The target was a Bet v1-like protein from Kickxellaceae.

Target sequence: MSTTHNTESRVIKAPASKVWEVLRAQDFRFWSLVKCVEFSSTPSDVGGIRTTMFVDGTVQKHRLVELSEVARSLTYEIVESEPAAPSLSAQHTLRVFHVSTDDTAFVQWSSDYSSDSSLETVMDAKFKKLDALAELAKATEN

Starting minibinder sequence: MLQDVKRRLAAIVAAYANETMPLRDLLKVTIDLLNEIDNNYDRYPESDRDQVDQVLYDLFEVKYKVKKKLGIPKW

This is the structural model for those sequences.
């Protein structure tokens, strides 16, 4: 079961443009584990740092690696964490695709982990992503 | 080996669904079974590996759900 990457996905019954607007803001207001996000620069600035504060007191710095409005894709990495994170060298990508047959959104949330990441780390992240995607759906479908 | 851990998984899932066990006890039983399977993983025949992996997946799901109910999620 151990992999160097994983992808979690969901079909969300909302237009892809609406879902992308929520994700591209990078403030994760839809996600119950996130308390708040503070930006040190314009959120769309590639290379920019945002500070994500989680509800349990964890604080992480995330760097935007890539943002494409055309592809509806963004990639970020965790560059600092207090307390220390088990997989700081991972890259994470959010993508939104239009589903033309019923005008819905297909969202993918992918991570590339170092090959020595534990199965527990990968599986915990999987379930967190699934919960977050369900919360994204709840925030956008109505 | 495989049938035993499948039976124990089914008991854990039922205890979760029916709320028949205190959550801290359920968490302990779940973690103990995870550790047992991990410690003996190489002893499972290759023909069983897909099913053993599914048992691990289901146990991690229970572990996550129980920790969430106990209010101890990481971040």
């Amino acid at each position: 079961m151990s992999t160097t990457h994983n992808t979690e996905s969901r079909v969300i019954k909302a237009p892809a443009s609406k879902v992308w607007e929520v994700l591209r803001a990078q403030d994760f207001r839809f996600w119950s584990l996130v308390k708040c996000v503070e930006f040190s620069s314009t959120p769309s600035d590639v290379g920019g740092i945002r500070t994500t504060m989680f509800v349990d007191g964890t604080v992480q710095k995330h760097r935007l690696v890539e943002l494409s409005e055309v592809a509806r894709s963004l990639t970020y990495e965790i560059v600092e964490s207090e307390p220390a994170a088990p997989s700081l060298s991972a890259q994470h990508t959010l993508r939104v695709f239009h589903v033309s047959t019923d005008d819905t959104a297909f969202v993918q949330w992918s991570s590339d982990y170092s090959s020595d990441s534990s199965l527990e780390t990968v599986m915990d992240a999987k379930f967190k992503k699934l919960d977050a995607l369900a919360e994204l759906a709840k925030a956008t479908e109505n | 080996m495989l049938q035993d851990v499948k039976r124990r998984l089914a008991a854990i899932v039922a205890a979760y669904a029916n709320e028949t066990m205190p959550l801290r006890d359920l968490l302990k039983v779940t973690i103990d079974l995870l550790n047992e399977i991990d410690n003996n993983y190489d002893r499972y025949p290759e023909s069983d590996r897909d099913q053993v992996d599914q048992v691990l997946y289901d146990l991690f799901e229970v572990k996550y759900k129980v920790k969430k109910k106990l209010g101890i999620p990481k971040w």

All structures and binding outcomes described here were computed by a structure prediction model, and none was measured experimentally.

The first variant, Tyr57Leu+Lys74Arg, was about level with the starting design by the score. In the binder's third helix, Leu57 kept the tyrosine's contact with target Met123 and also reached Met1 and Lys126. In the binder's terminal loop, Arg74 retained a backbone hydrogen bond to target Lys128, added one to Asp56 and rested against Leu33. These additions brought no evident benefit, and the starting sequence remained the working design.

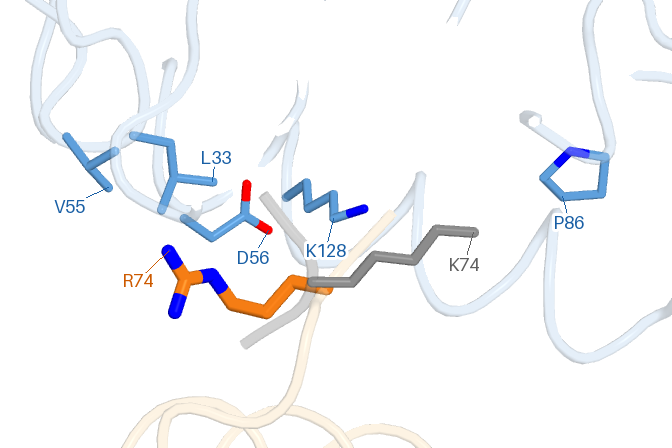
Lys74Arg near target Leu33, Asp56 and Lys128, with the old side chain in gray, the new one in orange and target residues in blue. Throughout, dashed lines are the polar contacts of just the one model drawn; the description keeps to bonds found in a majority of the models.

Glu61Val+Trp75Lys was predicted to bind more weakly. Binder Glu61 had lain against target Phe127, while binder Trp75 had contacted Trp31, Phe54 and Thr58 of the target. The variant could not be placed reliably, so its contacts were unknown. A charged lysine may have suited that largely aromatic patch poorly, although the valine could also have contributed.

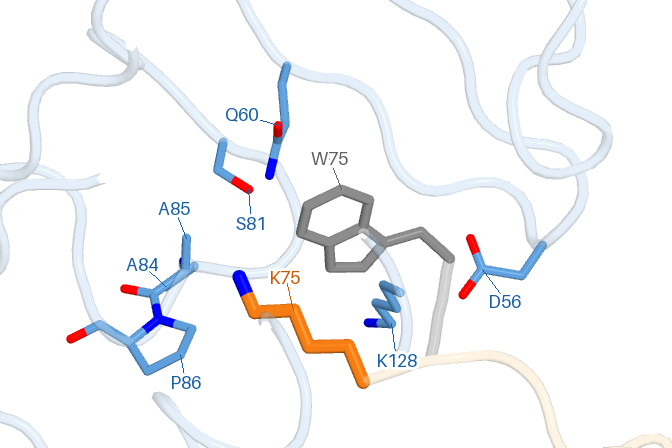
Trp75Lys laid onto the earlier design's pose, near target Asp56, Gln60 and Lys128.

With Glu61Tyr+Pro73Leu, the modelled interface improved greatly. Binder Tyr61 met target Phe127 as the glutamate had, and loop residue Leu73 leaned on target Lys128, whereas the proline had only grazed target Asp56. Along the binder's third helix, Phe60 gained contact with target Phe127, Tyr64 with target Asp124, and Lys67 formed a salt bridge to target Glu120. Removing the rigid proline may have let loop and helix settle together, but neither edit was tested alone. Both entered the working design.

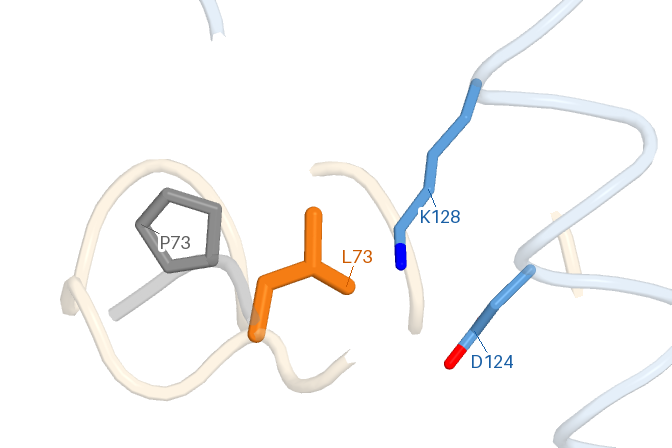
Pro73Leu with target Asp124 and Lys128.

Tyr61Glu+Trp75Phe was inferior by the score and was set aside. Binder position 61 still touched target Phe127. Binder Phe75 kept the tryptophan's contacts with target Trp31, Phe54 and Thr58, but exchanged Leu33 and Lys128 for Gln60 and a backbone hydrogen bond to Asp56. Binder Tyr57 and Phe60 both lost target Phe127. Looser packing in this particular combination was a possible cause, but the contacts did not single out either edit.

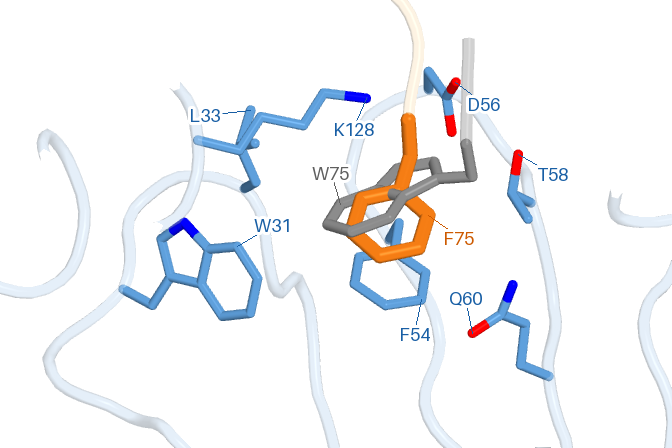
Trp75Phe among target Trp31, Leu33, Phe54, Thr58 and Gln60.

The variant Tyr57Asn+Tyr64Phe+Trp75Phe was predicted to bind more tightly. Binder Asn57 gave up target Phe127, stayed against Met123 and hydrogen-bonded to Lys126, a natural partner for its amide oxygen. Binder Phe64 lost the tyrosine's hydrogen bond to target Asp131 but still covered that residue, Phe127 and Lys128. Here Phe75 fitted among target Trp31, Leu33, Phe54, Asp56, Thr58 and Lys128. Binder Lys68 gained a salt bridge to target Glu135, while binder Lys67 lost its own salt bridges. The gain could not be assigned to one edit, and all three were carried forward.

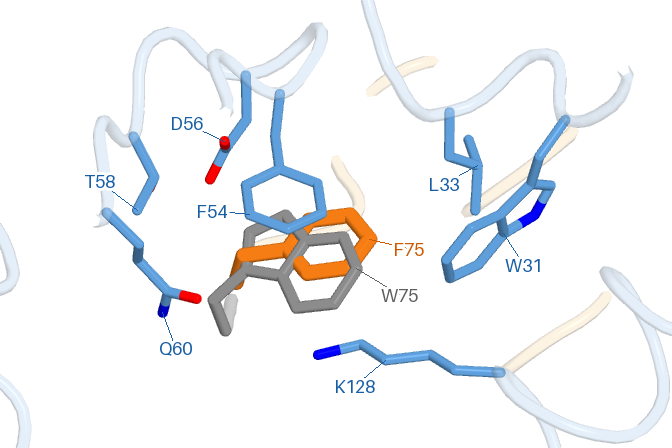
Trp75Phe with target Trp31, Leu33, Phe54, Asp56, Thr58 and Lys128.

The modelled interface deteriorated with Asp38Glu+Asn57Leu+Phe75Ala, which was not kept. In the binder's second helix, Glu38 was as marginal to target Leu119 as the aspartate had been. Binder Leu57 touched target Lys126 and Phe127 but offered no side-chain hydrogen bond. Ala75 still met target Phe54 and Thr58, yet no longer reached Trp31 or Leu33, suggesting that a methyl group was too small for the space the ring had filled.

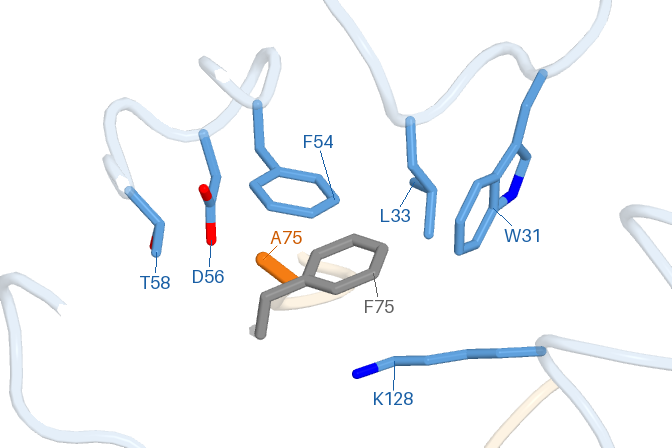
Phe75Ala with target Trp31, Leu33, Phe54 and Thr58.

Lys74Arg+Phe75Tyr was predicted to bind more weakly than the working design. Binder Arg74 preserved the backbone hydrogen bond to target Lys128. Tyr75 stayed against target Trp31 and Phe54 and reached Gln60, but lost its packing with Leu33, Asp56, Thr58 and Lys128. The salt bridge from binder Lys68 to target Glu135 also disappeared. The added hydroxyl, which needs water or a polar partner, may have displaced the ring.

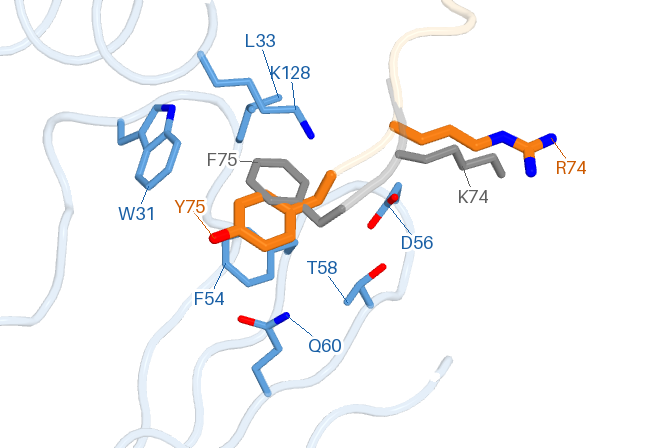
Lys74Arg+Phe75Tyr beside target Trp31, Phe54, Asp56, Gln60 and Lys128.

By the score, Lys68Met+Phe75Val was inferior. Binder Lys68 had formed salt bridges with target Asp131 and Glu135, whereas the neutral methionine only brushed Asp131. Val75 retained target Phe54, Asp56 and Thr58 but fell short of Trp31 and Leu33. Both the missing charge and the smaller side chain plausibly mattered, and renewed salt bridges from binder Lys67 to target Glu120 and Asp124 did not make up the difference.

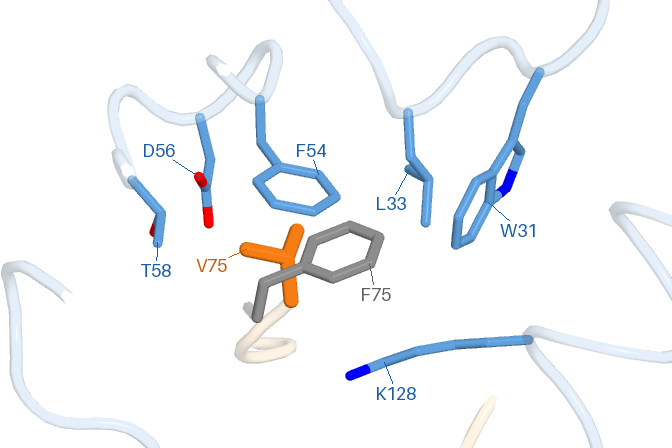
Phe75Val with target Trp31, Leu33, Phe54, Asp56 and Thr58.

Asp38Met+Tyr61Glu was superior by the score. Binder Met38 packed against target Leu119, which the aspartate had scarcely reached, and Glu61 maintained the tyrosine's contact with target Phe127. A flexible, nonpolar side chain suits a leucine neighbour better than a short carboxylate does, making the methionine the likelier source of the gain, though this was not isolated. Both edits joined the working design, returning position 61 to its starting residue.

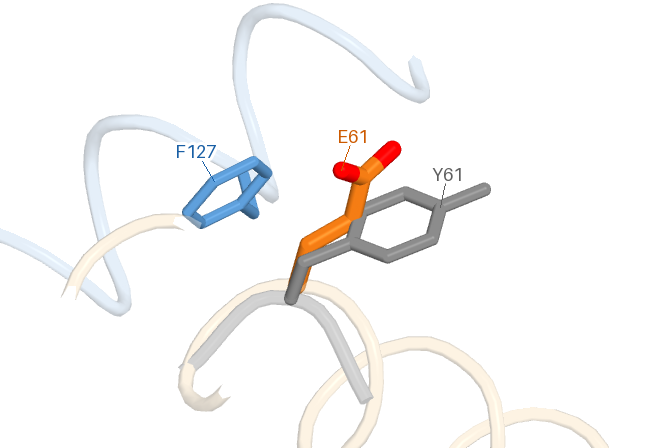
Tyr61Glu beside target Phe127.

With Glu61Phe+Lys68Asp, the modelled interface deteriorated sharply. Binder Phe61 simply retained the contact with target Phe127. Asp68, however, had no stable partner, and the lysine's salt bridges to target Asp131 and Glu135 were gone. Binder Phe60 also lost target Phe127, and binder Phe64 lost target Asp131. A carboxylate facing two acidic residues was probably repelled, which may have unsettled the helix. Neither edit was retained.

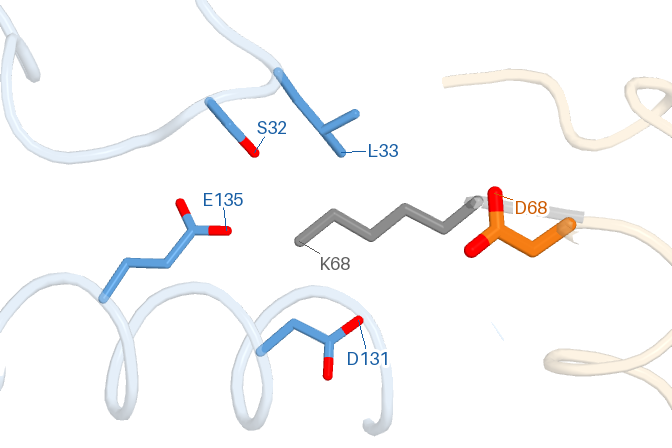
Lys68Asp with target Ser32, Leu33, Asp131 and Glu135.

Met38Val+Lys68Tyr+Leu73His was predicted to bind far more weakly. The binder's shorter Val38 hardly reached target Leu119, and Tyr68 made a hydrogen bond to target Ser32 in place of the lysine's salt bridges. His73 lay against target Leu33 as the leucine had in the working design, although binder Phe75 lost its contact there. The result was consistent with a need for positive charge at position 68 and reach at position 38, without separating them.

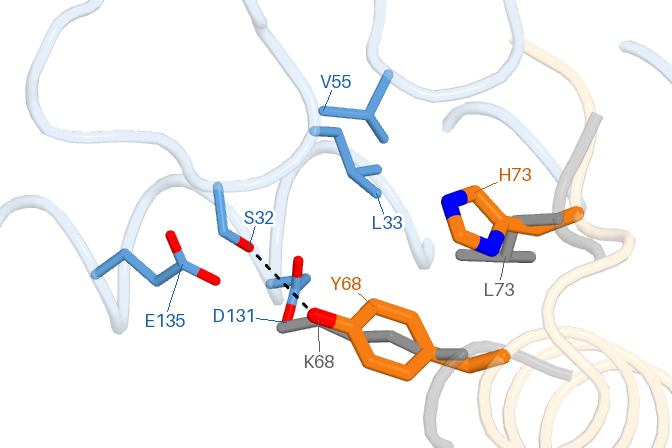
Lys68Tyr+Leu73His near target Ser32, Leu33, Asp131 and Glu135.

The variant Phe60Gln+Lys74Arg was markedly inferior by the score. Binder Phe60 had spanned Leu119, Glu120, Met123 and Phe127 on the target helix, and glutamine kept only Met123 and Phe127. Binder Arg74 preserved the backbone hydrogen bond to target Lys128. Since Lys74Arg had also appeared in a variant with a neutral outcome, replacing the broad nonpolar ring with a polar amide was the more probable cause.

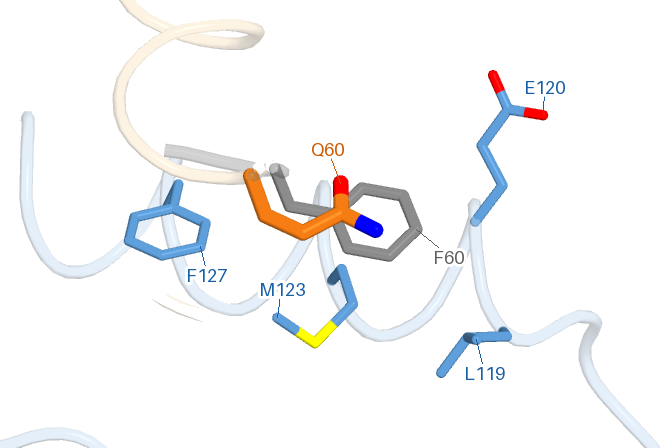
Phe60Gln against target Leu119, Glu120, Met123 and Phe127.

Weaker binding was predicted for Lys63Met+Phe64Trp+Phe75Leu. Binder Lys63 had only skimmed target Glu120 and Asp124, and methionine found no lasting contact. Trp64 kept the phenylalanine's partners and added target Leu33. Leu75 touched target Leu33, Phe54 and Asp56 but lost Trp31 and Thr58, while binder Lys74 lost its backbone hydrogen bond to target Lys128. Hydrophobicity alone may have been insufficient at position 75, or the larger Trp64 may have disturbed the loop.

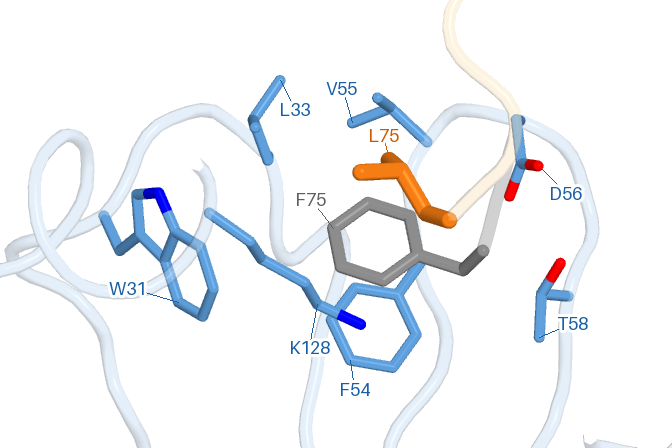
Phe75Leu among target Trp31, Leu33, Phe54, Asp56 and Thr58.

The modelled interface deteriorated considerably with Phe60Trp+Glu61Trp. Binder Trp60 gained a hydrogen bond to target Asp124 but lost Leu119, and Trp61 extended beyond target Phe127 to Leu130 and Asp131. Meanwhile binder Met38 parted from target Leu119, and binder Asn57 from target Met123. Two adjacent indoles may have been too bulky for the helices to sit closely, despite the new contacts they made.

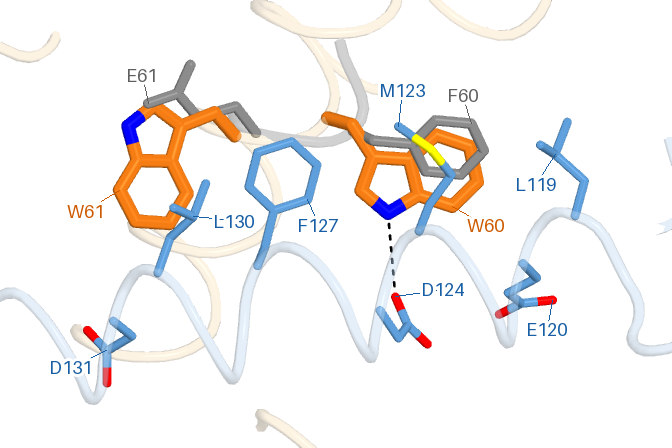
Phe60Trp+Glu61Trp with target Leu119, Met123, Asp124, Phe127, Leu130 and Asp131.

Asn57Trp+Phe60Val+Lys74Thr was far inferior to the working design by the score. Binder Trp57 lay over target Met123, Lys126 and Phe127 without the asparagine's hydrogen bond. Val60 touched target Met123, Asp124 and Phe127 but no longer Leu119 or Glu120. Thr74 kept the backbone hydrogen bond to target Lys128, though binder Phe75 lost target Leu33. As with glutamine and tryptophan at position 60, losing target Leu119 was a plausible part of the cost.

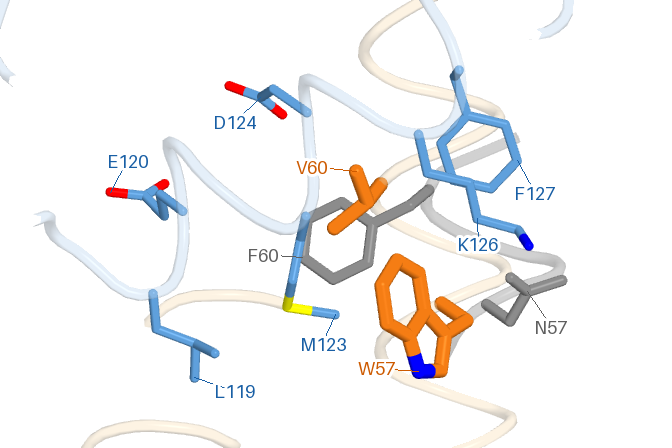
Asn57Trp+Phe60Val beside target Leu119, Glu120, Met123, Lys126 and Phe127.

Phe60Tyr+Phe64Ser+Phe75Ser was predicted to bind much more weakly. Binder Tyr60 exchanged target Leu119 and Glu120 for Asp124. Ser64 hydrogen-bonded to target Asp131 but left Phe127 and Lys128, and Ser75 hydrogen-bonded to target Asp56 and Thr58 while packing only against Phe54. Binder Asn57 also lost its bond to target Lys126. The new polar contacts apparently could not replace the aromatic packing, although each edit's share was unresolved.

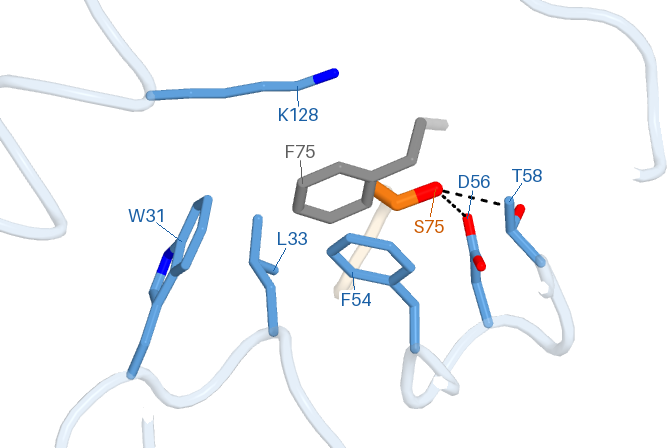
Phe75Ser with target Trp31, Phe54, Asp56 and Thr58.

The best design overall was the working design established by Asp38Met+Tyr61Glu. It differed from the start by Asp38Met+Tyr57Asn+Tyr64Phe+Pro73Leu+Trp75Phe, was far superior to it by the score, and had a confidently predicted interface.

Final sequence: MLQDVKRRLAAIVAAYANETMPLRDLLKVTIDLLNEIMNNYDRYPESDRDQVDQVLNDLFEVKFKVKKKLGILKF

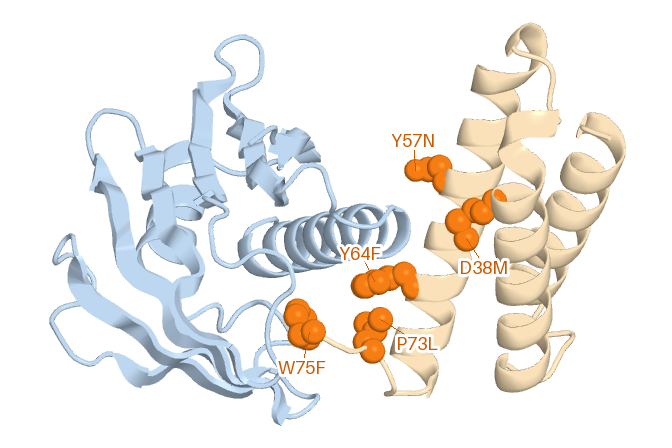
The whole final complex, with the target in pale blue, the binder in pale orange and side chains that differ from the start as orange spheres.

Taken together, the predictions favored a binder that laid nonpolar side chains along the target helix and tucked an aromatic ring into the neighbouring strands and loops. On the helix, binder Phe60 covered the stretch from target Leu119 to Phe127, binder Phe64 continued to target Asp131, and binder Met38 added contact with target Leu119. Polar partners flanked this packing, with binder Asn57 bonded to target Lys126 and the positive Lys68 paired with target Asp131 and Glu135. In the binder's loop, the favored arrangement had Leu73 against target Leu33, Phe75 against target Trp31, Leu33 and Phe54, and backbone hydrogen bonds from positions 74 and 75 to target Lys128 and Asp56, respectively. Position 61 did not appear to need a ring, since glutamate also reached target Phe127.

The predictions disfavored variants that removed or reversed the charge at binder position 68, replaced Phe60 with a smaller, larger or more polar residue, or put a small, aliphatic, charged or hydroxyl-bearing residue at position 75. Because edits always came in combination, these preferences remained inferences, but new contacts elsewhere repeatedly failed to offset the loss of a well-fitted ring or the salt bridges of Lys68.